Interviewer: The target is a PaaI family thioesterase: MKETNSSILKLVGNDHFSTYCHIELLDVSPGYAKARMLISNEHLNGFGTVHGGAIFTLADFVFGSASTAHGRIAVAINCSIAYLKAAKQGYLTAEAKEIYIGYKLATYIVTITNEENEPIATFQGTAYRKGEKIEELIA

The starting nanobody, numbered sequentially, is: QVQLVESGGGLVRTGGSLRLSCAASGSTSYLQSFKWYRQAPGLQREWIATIYLNGIVNYASSVEGRFTGSRENEETVYLYLNNLEPEDTAVYYCEVYSLRSKEFYWGQGTQVTVSS

The predicted pose of the binder on its target:
Amino acid sequence: MKETNSSILKLVGNDHFSTYCHIELLDVSPGYAKARMLISNEHLNGFGTVHGGAIFTLADFVFGSASTAHGRIAVAINCSIAYLKAAKQGYLTAEAKEIYIGYKLATYIVTITNEENEPIATFQGTAYRKGEKIEELIA
Amino acid sequence: QVQLVESGGGLVRTGGSLRLSCAASGSTSYLQSFKWYRQAPGLQREWIATIYLNGIVNYASSVEGRFTGSRENEETVYLYLNNLEPEDTAVYYCEVYSLRSKEFYWGQGTQVTVSS
Repeated sequence: MKETNSSILKLVGNDHFSTYCHIELLDVSPGYAKARMLISNEHLNGFGTVHGGAIFTLADFVFGSASTAHGRIAVAINCSIAYLKAAKQGYLTAEAKEIYIGYKLATYIVTITNEENEPIATFQGTAYRKGEKIEELIA
Repeated sequence: QVQLVESGGGLVRTGGSLRLSCAASGSTSYLQSFKWYRQAPGLQREWIATIYLNGIVNYASSVEGRFTGSRENEETVYLYLNNLEPEDTAVYYCEVYSLRSKEFYWGQGTQVTVSS
């Protein structure tokens, strides 16, 4: 079973920026996360397509969720993103998968797709894993 | 399983107000955000508002300033409809996602009719 851990729910519930971006967690377990983002006018650039920064935020959200789901605090140290296709409306879905985890470092790939399951972006991130556990820092 | 029931719809004159509610029952642990949608005859379903666990509410531009969402608890949300116009006539639906079941649930909807 992987149900959402209450510590992870508290982190998501206090994440003001992801809420501002209309991001909703769909699944999370150690090394895995999935979320969707409802595109709104606030996401759009001057051409009427989703801003690259919004897409990055969605990718970063699932990357962070997947890495912290192991129970230790993890912080991003390197991220890169490639934008493959423009989006205008509907939901974007992001899925993070772990490709490596060690004592101090973990690396993830994120794919973002539209409602037709077409690739919108790909993202790679590396997290530094701290010694502290999430439970020790969440009141 | 989660069941959603919307209520509070009805007939109101232009400029009037209504309060819609959406109540979840069943296996309601780990419910995420509630969303309000509406659908007028012959049109596609339109997103209206998302009400998050932390109390933040995002609104569609078409209703911002007139509609207010709120969350009573993990199972119940409201949508306050103010300054209603005939174009607001629609069936109003709520949706919720459960991290426990990893499924979306919808209510049957409640009719709002705004007369001139």

Designer: Structures and binding effects alike are computed by a model, not measured.

Interviewer: What happens to the nanobody with N to H at position 54 and L to E at position 99?

Designer: N54 hydrogen-bonds to the backbone of target G13, and L99 rests against target L9, L25 and L26. The mutant is predicted to bind far worse, with no reliable pose. Putting a charge among three leucines is probably costly, though either substitution could be responsible.

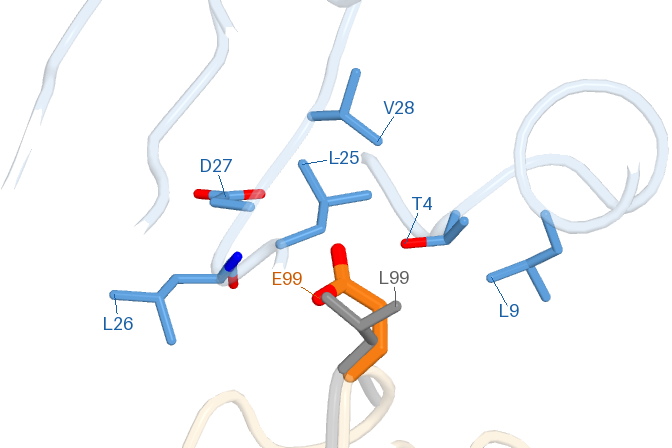
L to E at position 99, overlaid on the earlier pose, with the old side chain gray, the new orange, and target residues including L9, L25 and L26 blue. Each close-up shows one of several predicted models, with close polar atoms joined by dashes; some don't hold up in repeat predictions, and the text doesn't count them.

Interviewer: And N to Q at position 54 with E to Y at position 95?

Designer: N54 bonds to target G13, while E95 forms a salt bridge with target R36. This pair is predicted to be strongly deleterious and cannot be placed confidently. Glutamine may overreach the backbone, and tyrosine lacks the charge to pair with arginine.

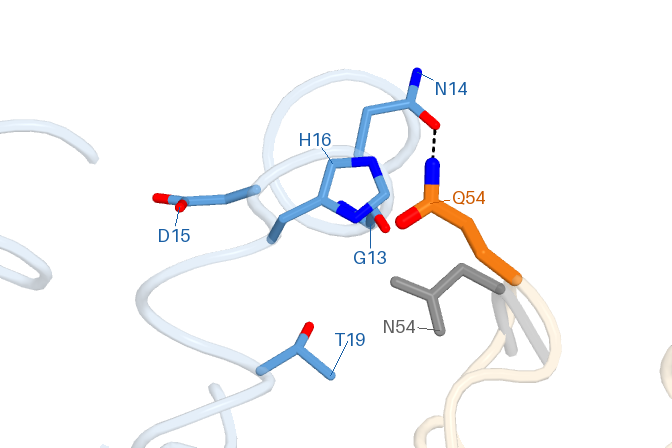
N to Q at position 54, near target G13 and T19.

Interviewer: What about Q to W at position 32 and N to F at position 58?

Designer: Q32 grazes target L25; N58 bonds to the target's T19 backbone and touches its H22. The mutant is far inferior by the score. Its pose is uncertain, so crowding by the two aromatics is only a guess.

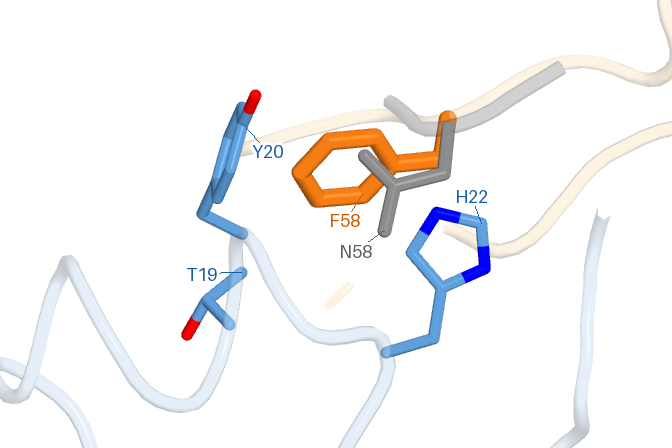
N to F at position 58, near target T19, Y20 and H22.

Interviewer: K to Q at position 35, with L to Y at position 99?

Designer: K35 makes a salt bridge with target E24 and a hydrogen bond with target Y91; L99 covers the target's leucines. Predicted binding is much worse, without a dependable pose. Lost charge pairing or an oversized ring could explain it.

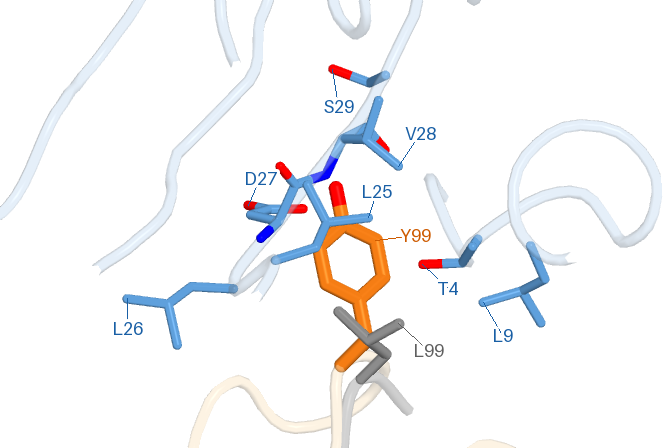
L to Y at position 99, overlaid on the earlier pose beside target L9, L25 and L26.

Interviewer: How about Y to K at position 30 and K to R at position 35?

Designer: Y30 leans on target L9, and K35 pairs with target E24 close to target R36. The result is predicted to be strongly deleterious, and no clear pose emerges. Lysine may cover the leucine poorly, and bulkier arginine may fit badly beside another arginine.

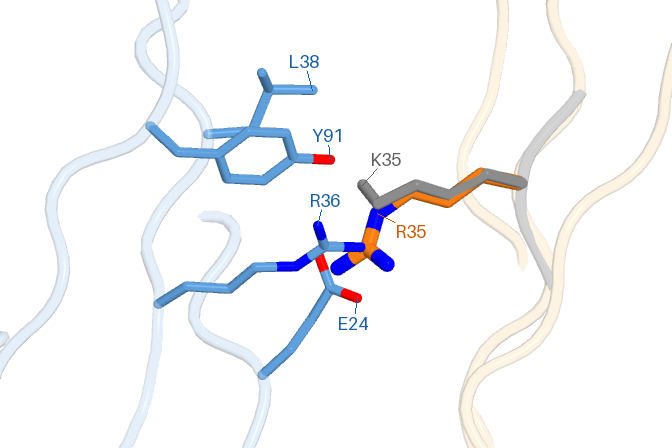
K to R at position 35, overlaid on the earlier pose beside target E24, R36 and Y91.

Interviewer: And S to D at position 29 with S to T at position 101?

Designer: Neither serine contacts the target steadily. The pair is predicted to be neutral, so the starting design remains the template. Binder Q32 gains a bond to the target's L25 backbone, but both new residues stay unengaged, which probably explains the tolerance.

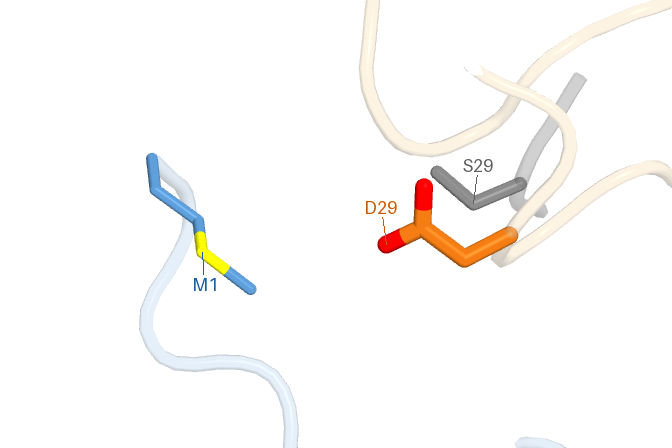
S to D at position 29, with target M1.

Interviewer: What of Y to W at position 52 and R to K at position 100?

Designer: Y52, in CDR2, lies against target T19; R100, in CDR3, only brushes target E3. This mutant is predicted to bind far better and becomes the template. W52 spans target T19, H22 and E24, while K100 has no steady contact. Binder Q32 engages target L9 and L25, although binder S33, K35 and N58 lose hydrogen bonds. The broader indole ring is the likely cause, but its effect is not isolated.

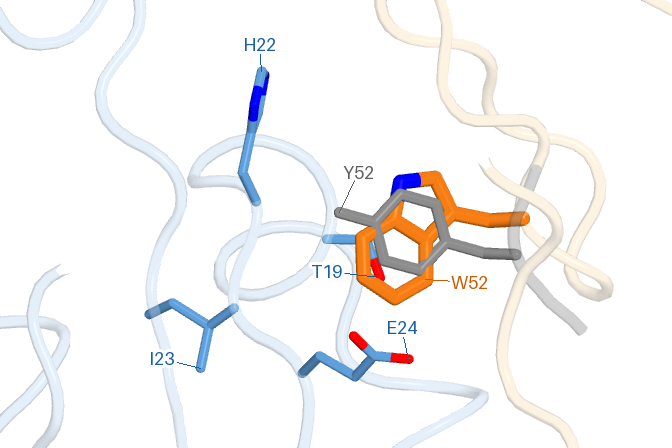
Y to W at position 52, beside target T19, H22 and E24.

Interviewer: Then W to Y at position 52, with K to E at position 102?

Designer: W52 covers that patch, and K102 forms a salt bridge with target D27. The mutant is far inferior by the score. Y52 reaches only target T19, and binder Q32 loses its contacts. E102 bonds to the target's M1 backbone but sits near its D27, so reduced packing and repulsion may both contribute.

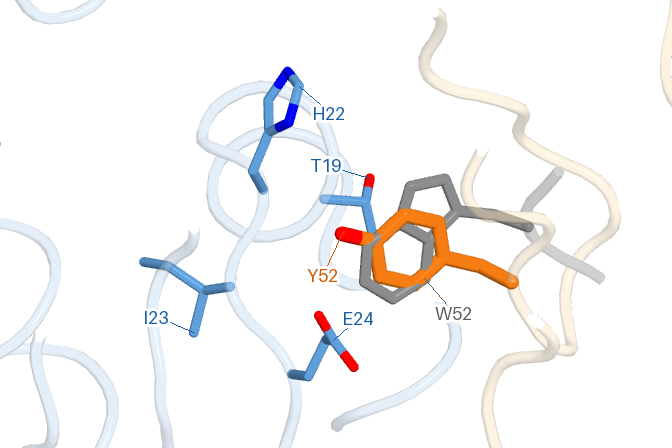
W to Y at position 52, beside target T19, H22 and E24.

Interviewer: S to D at position 33 and I to P at position 56?

Designer: S33 skims target E24, and I56 sits against target H16 and T19. Predicted binding is far worse. P56 keeps only T19, and binder Q32 disengages. D33 brings an acid near target E24, which plausibly compounds the lost packing.

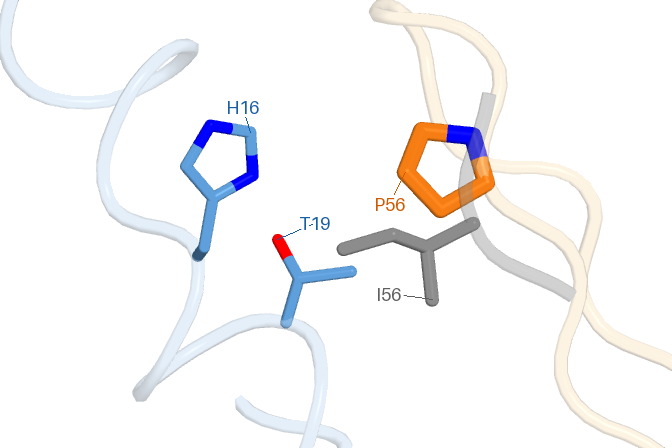
I to P at position 56, beside target H16 and T19.

Interviewer: How about Q to Y at position 32 with I to S at position 56?

Designer: Q32 touches target L9 and L25, bonding to the latter's backbone; I56 covers target H16 and T19. The pair is predicted to be deleterious. Y32 meets target V12, E24 and L25 without that bond, and S56 hardly reaches T19, suggesting serine is too small.

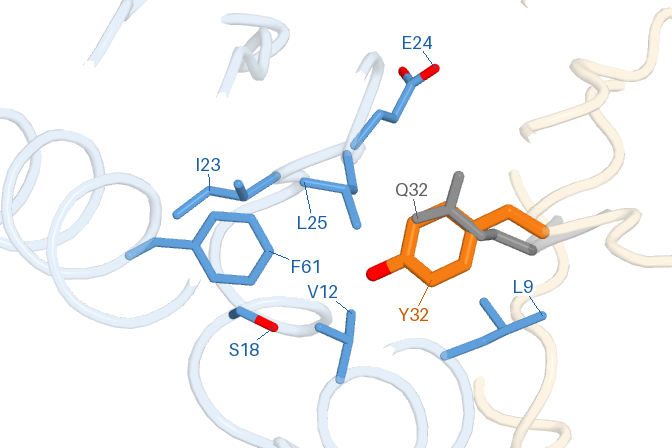
Q to Y at position 32, among target L9, V12, E24 and L25.

Interviewer: And S to I at position 33 with Y to W at position 97?

Designer: S33 lightly touches target E24; Y97 lies on target L26 and bonds to its backbone. By the score, this is much inferior. W97 keeps both interactions and I33 presses on E24, but binder Q32 loses its hold, perhaps because added bulk shifts CDR1.

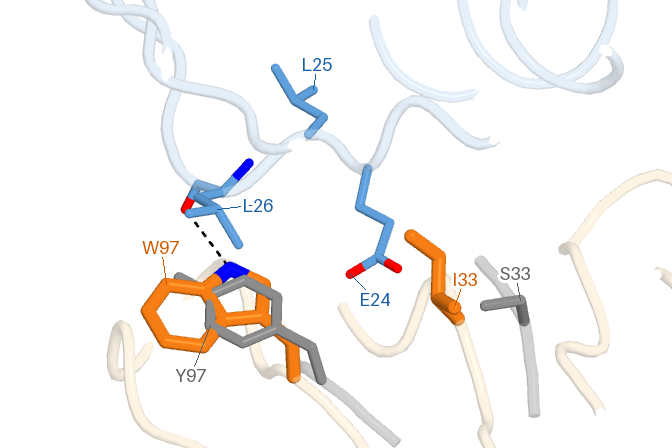
Y to W at position 97 and S to I at position 33, near target E24, L25 and L26.

Interviewer: What about S to Y at position 33 and F to Y at position 104?

Designer: S33 is just within reach of target E24, and F104 rests on target R36. The mutant is predicted to be neutral and is not kept. Each tyrosine hydrogen-bonds to its respective partner, but binder E95 loses its salt bridge to R36, possibly cancelling the gains.

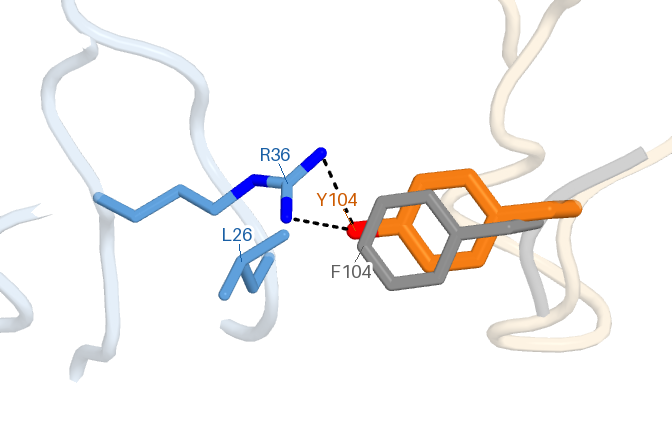
F to Y at position 104, near target L26 and R36.

Interviewer: S to P at position 33, together with N to K at position 54?

Designer: S33 grazes target E24, and N54 bonds to target G13 and T19 in this template. The mutant is predicted to bind much worse. P33 contacts E24, K54 bonds to target N14 instead, and binder Q32 and I56 lose some packing. Lysine may be too long, and proline may distort CDR1.

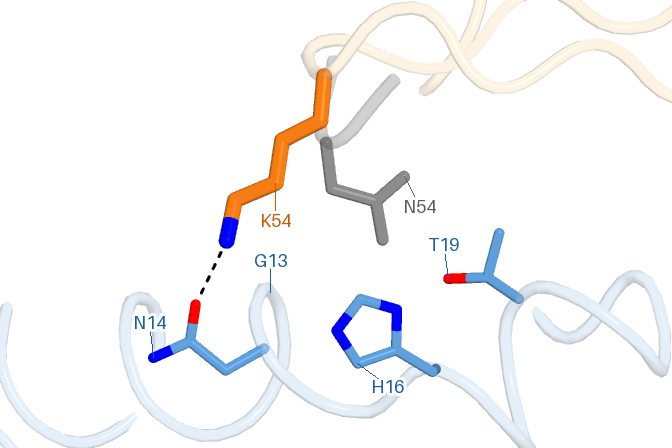
N to K at position 54, near target G13, N14 and T19.

Interviewer: And L to I at position 31 with F to A at position 104?

Designer: L31 has no steady target contact, while F104 lies against target R36. The pair is predicted to be beneficial, and both substitutions enter the template. Neither new residue steadily touches the target, but binder T50 now contacts and hydrogen-bonds to target H22. A subtle repositioning is possible; the local contacts do not explain the gain.

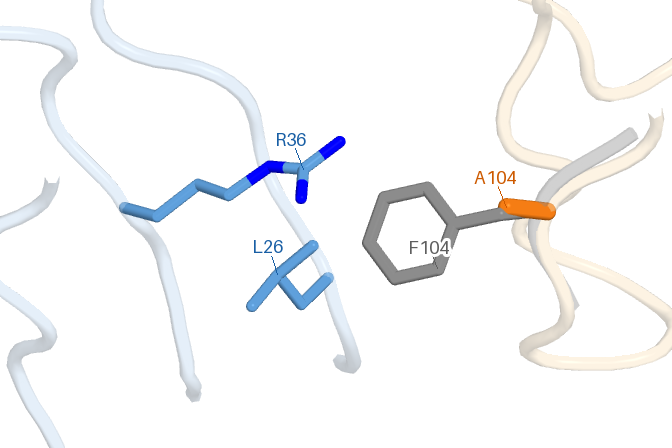
F to A at position 104, near target L26 and R36.

Interviewer: What about Y to D at position 30 and T to V at position 50?

Designer: Y30 covers target L9, and T50 bonds to target H22. This is predicted to be strongly deleterious. D30 scarcely reaches L9, and binder V50 and W47 both lose H22. Aspartate probably suits leucine poorly, and valine lacks threonine's hydroxyl.

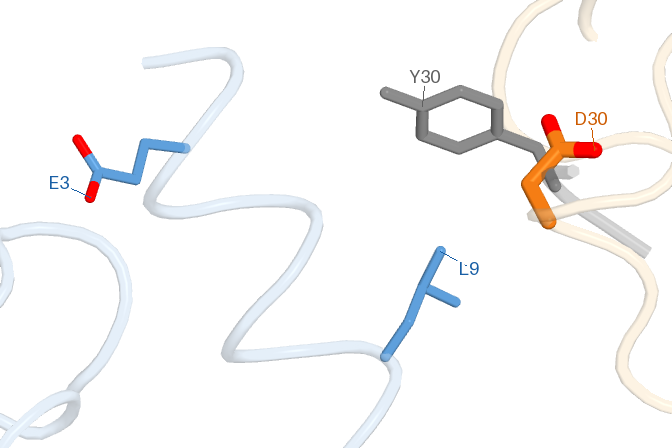
Y to D at position 30, near target E3 and L9.

Interviewer: N to D at position 58, with Y to R at position 97?

Designer: N58 bonds to the target's T19 backbone and touches its H22; Y97 bonds to its L26 backbone. Predicted binding is far worse. D58 bonds to H22 and R97 still touches L26, but both backbone bonds vanish. That, with packing lost at binder Y30, Q32 and W47, may explain the drop.

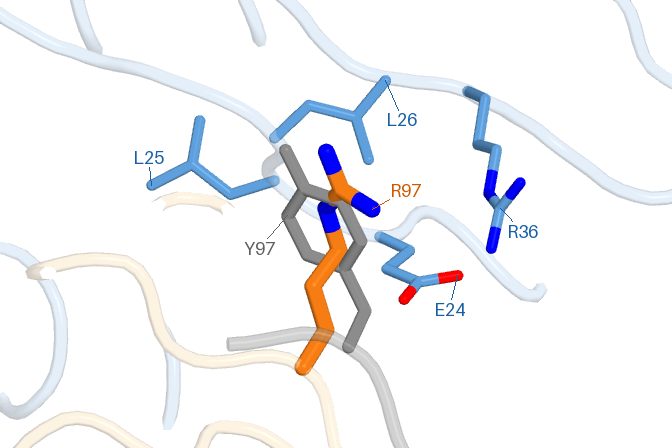
Y to R at position 97, near target E24, L26 and R36.

Interviewer: How about E to I at position 95 and Y to H at position 97?

Designer: E95 pairs with target R36, and Y97 holds target L26. The mutant is inferior by the score. H97 preserves the packing and backbone bond, whereas I95 has no steady contact and binder Q32 leaves target L9. The missing salt bridge is a plausible cause.

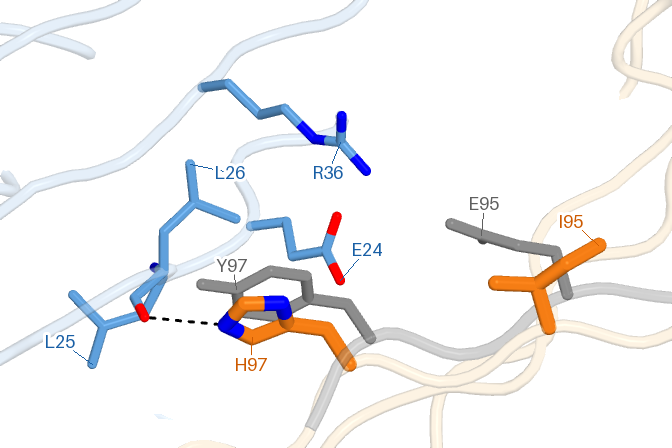
Y to H at position 97 and E to I at position 95, near target L26 and R36.

Interviewer: And N to L at position 54 with L to E at position 99?

Designer: N54 bonds to target G13 and T19; L99 contacts target L9, L25, L26 and D27. The mutant is predicted to bind far worse, with no trustworthy pose. Leucine's side chain cannot hydrogen-bond, and glutamate probably suits neither the target's leucines nor its acidic D27.

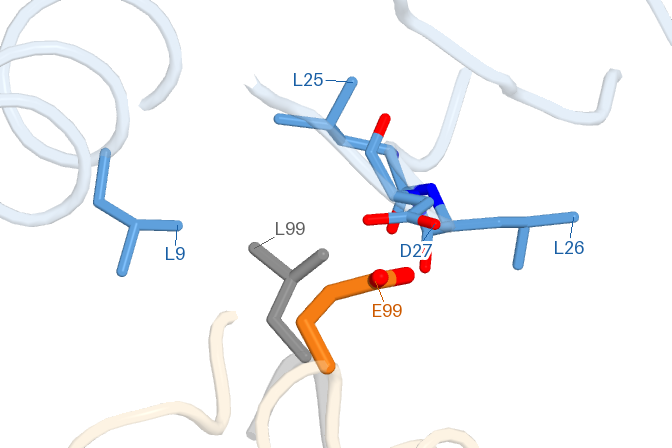
L to E at position 99, overlaid on the earlier pose beside target L9, L25, L26 and D27.

Interviewer: Which design comes out best overall?

Designer: The one carrying L to I at position 31, Y to W at position 52, R to K at position 100 and F to A at position 104. It has a confidently modelled interface and is predicted to bind far better than the start.

Its sequence is: QVQLVESGGGLVRTGGSLRLSCAASGSTSYIQSFKWYRQAPGLQREWIATIWLNGIVNYASSVEGRFTGSRENEETVYLYLNNLEPEDTAVYYCEVYSLKSKEAYWGQGTQVTVSS

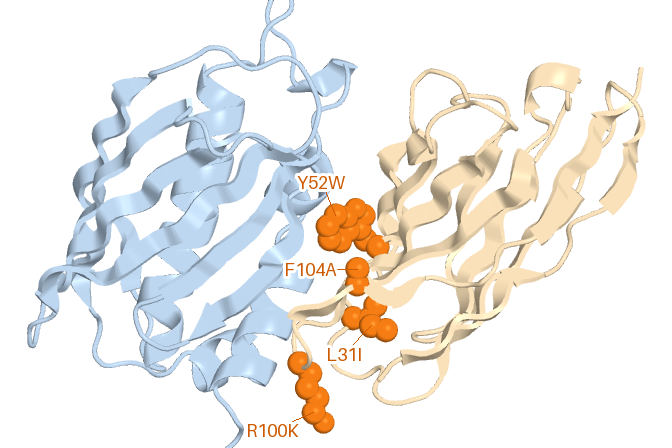
The final complex, with the target pale blue, the binder pale orange and side chains differing from the start as orange spheres.

Interviewer: What does this target want from a binder?

Designer: Substitutions come in pairs, so individual preferences are inferences. In CDR2, the predictions favor a broad aromatic, W52, over target T19 to E24, and hydrophobic I56 against target H16 and T19. Small polar T50, N54 and N58 supply hydrogen bonds around them, while framework W47 covers target H22 and L38.

On the target's L9, L25 and L26 patch, they favor uncharged packing from binder Y30 and L99, with binder Q32 and Y97 bonding to the target backbone. Binder K35, E95 and K102 offer opposite charges to target E24, R36 and D27, respectively. Binder positions 29 and 101 appear tolerant, and 104 needs no ring.

The predictions favor avoiding charges against the leucine patch, acids beside target E24 or D27, and replacements for binder N54 or I56.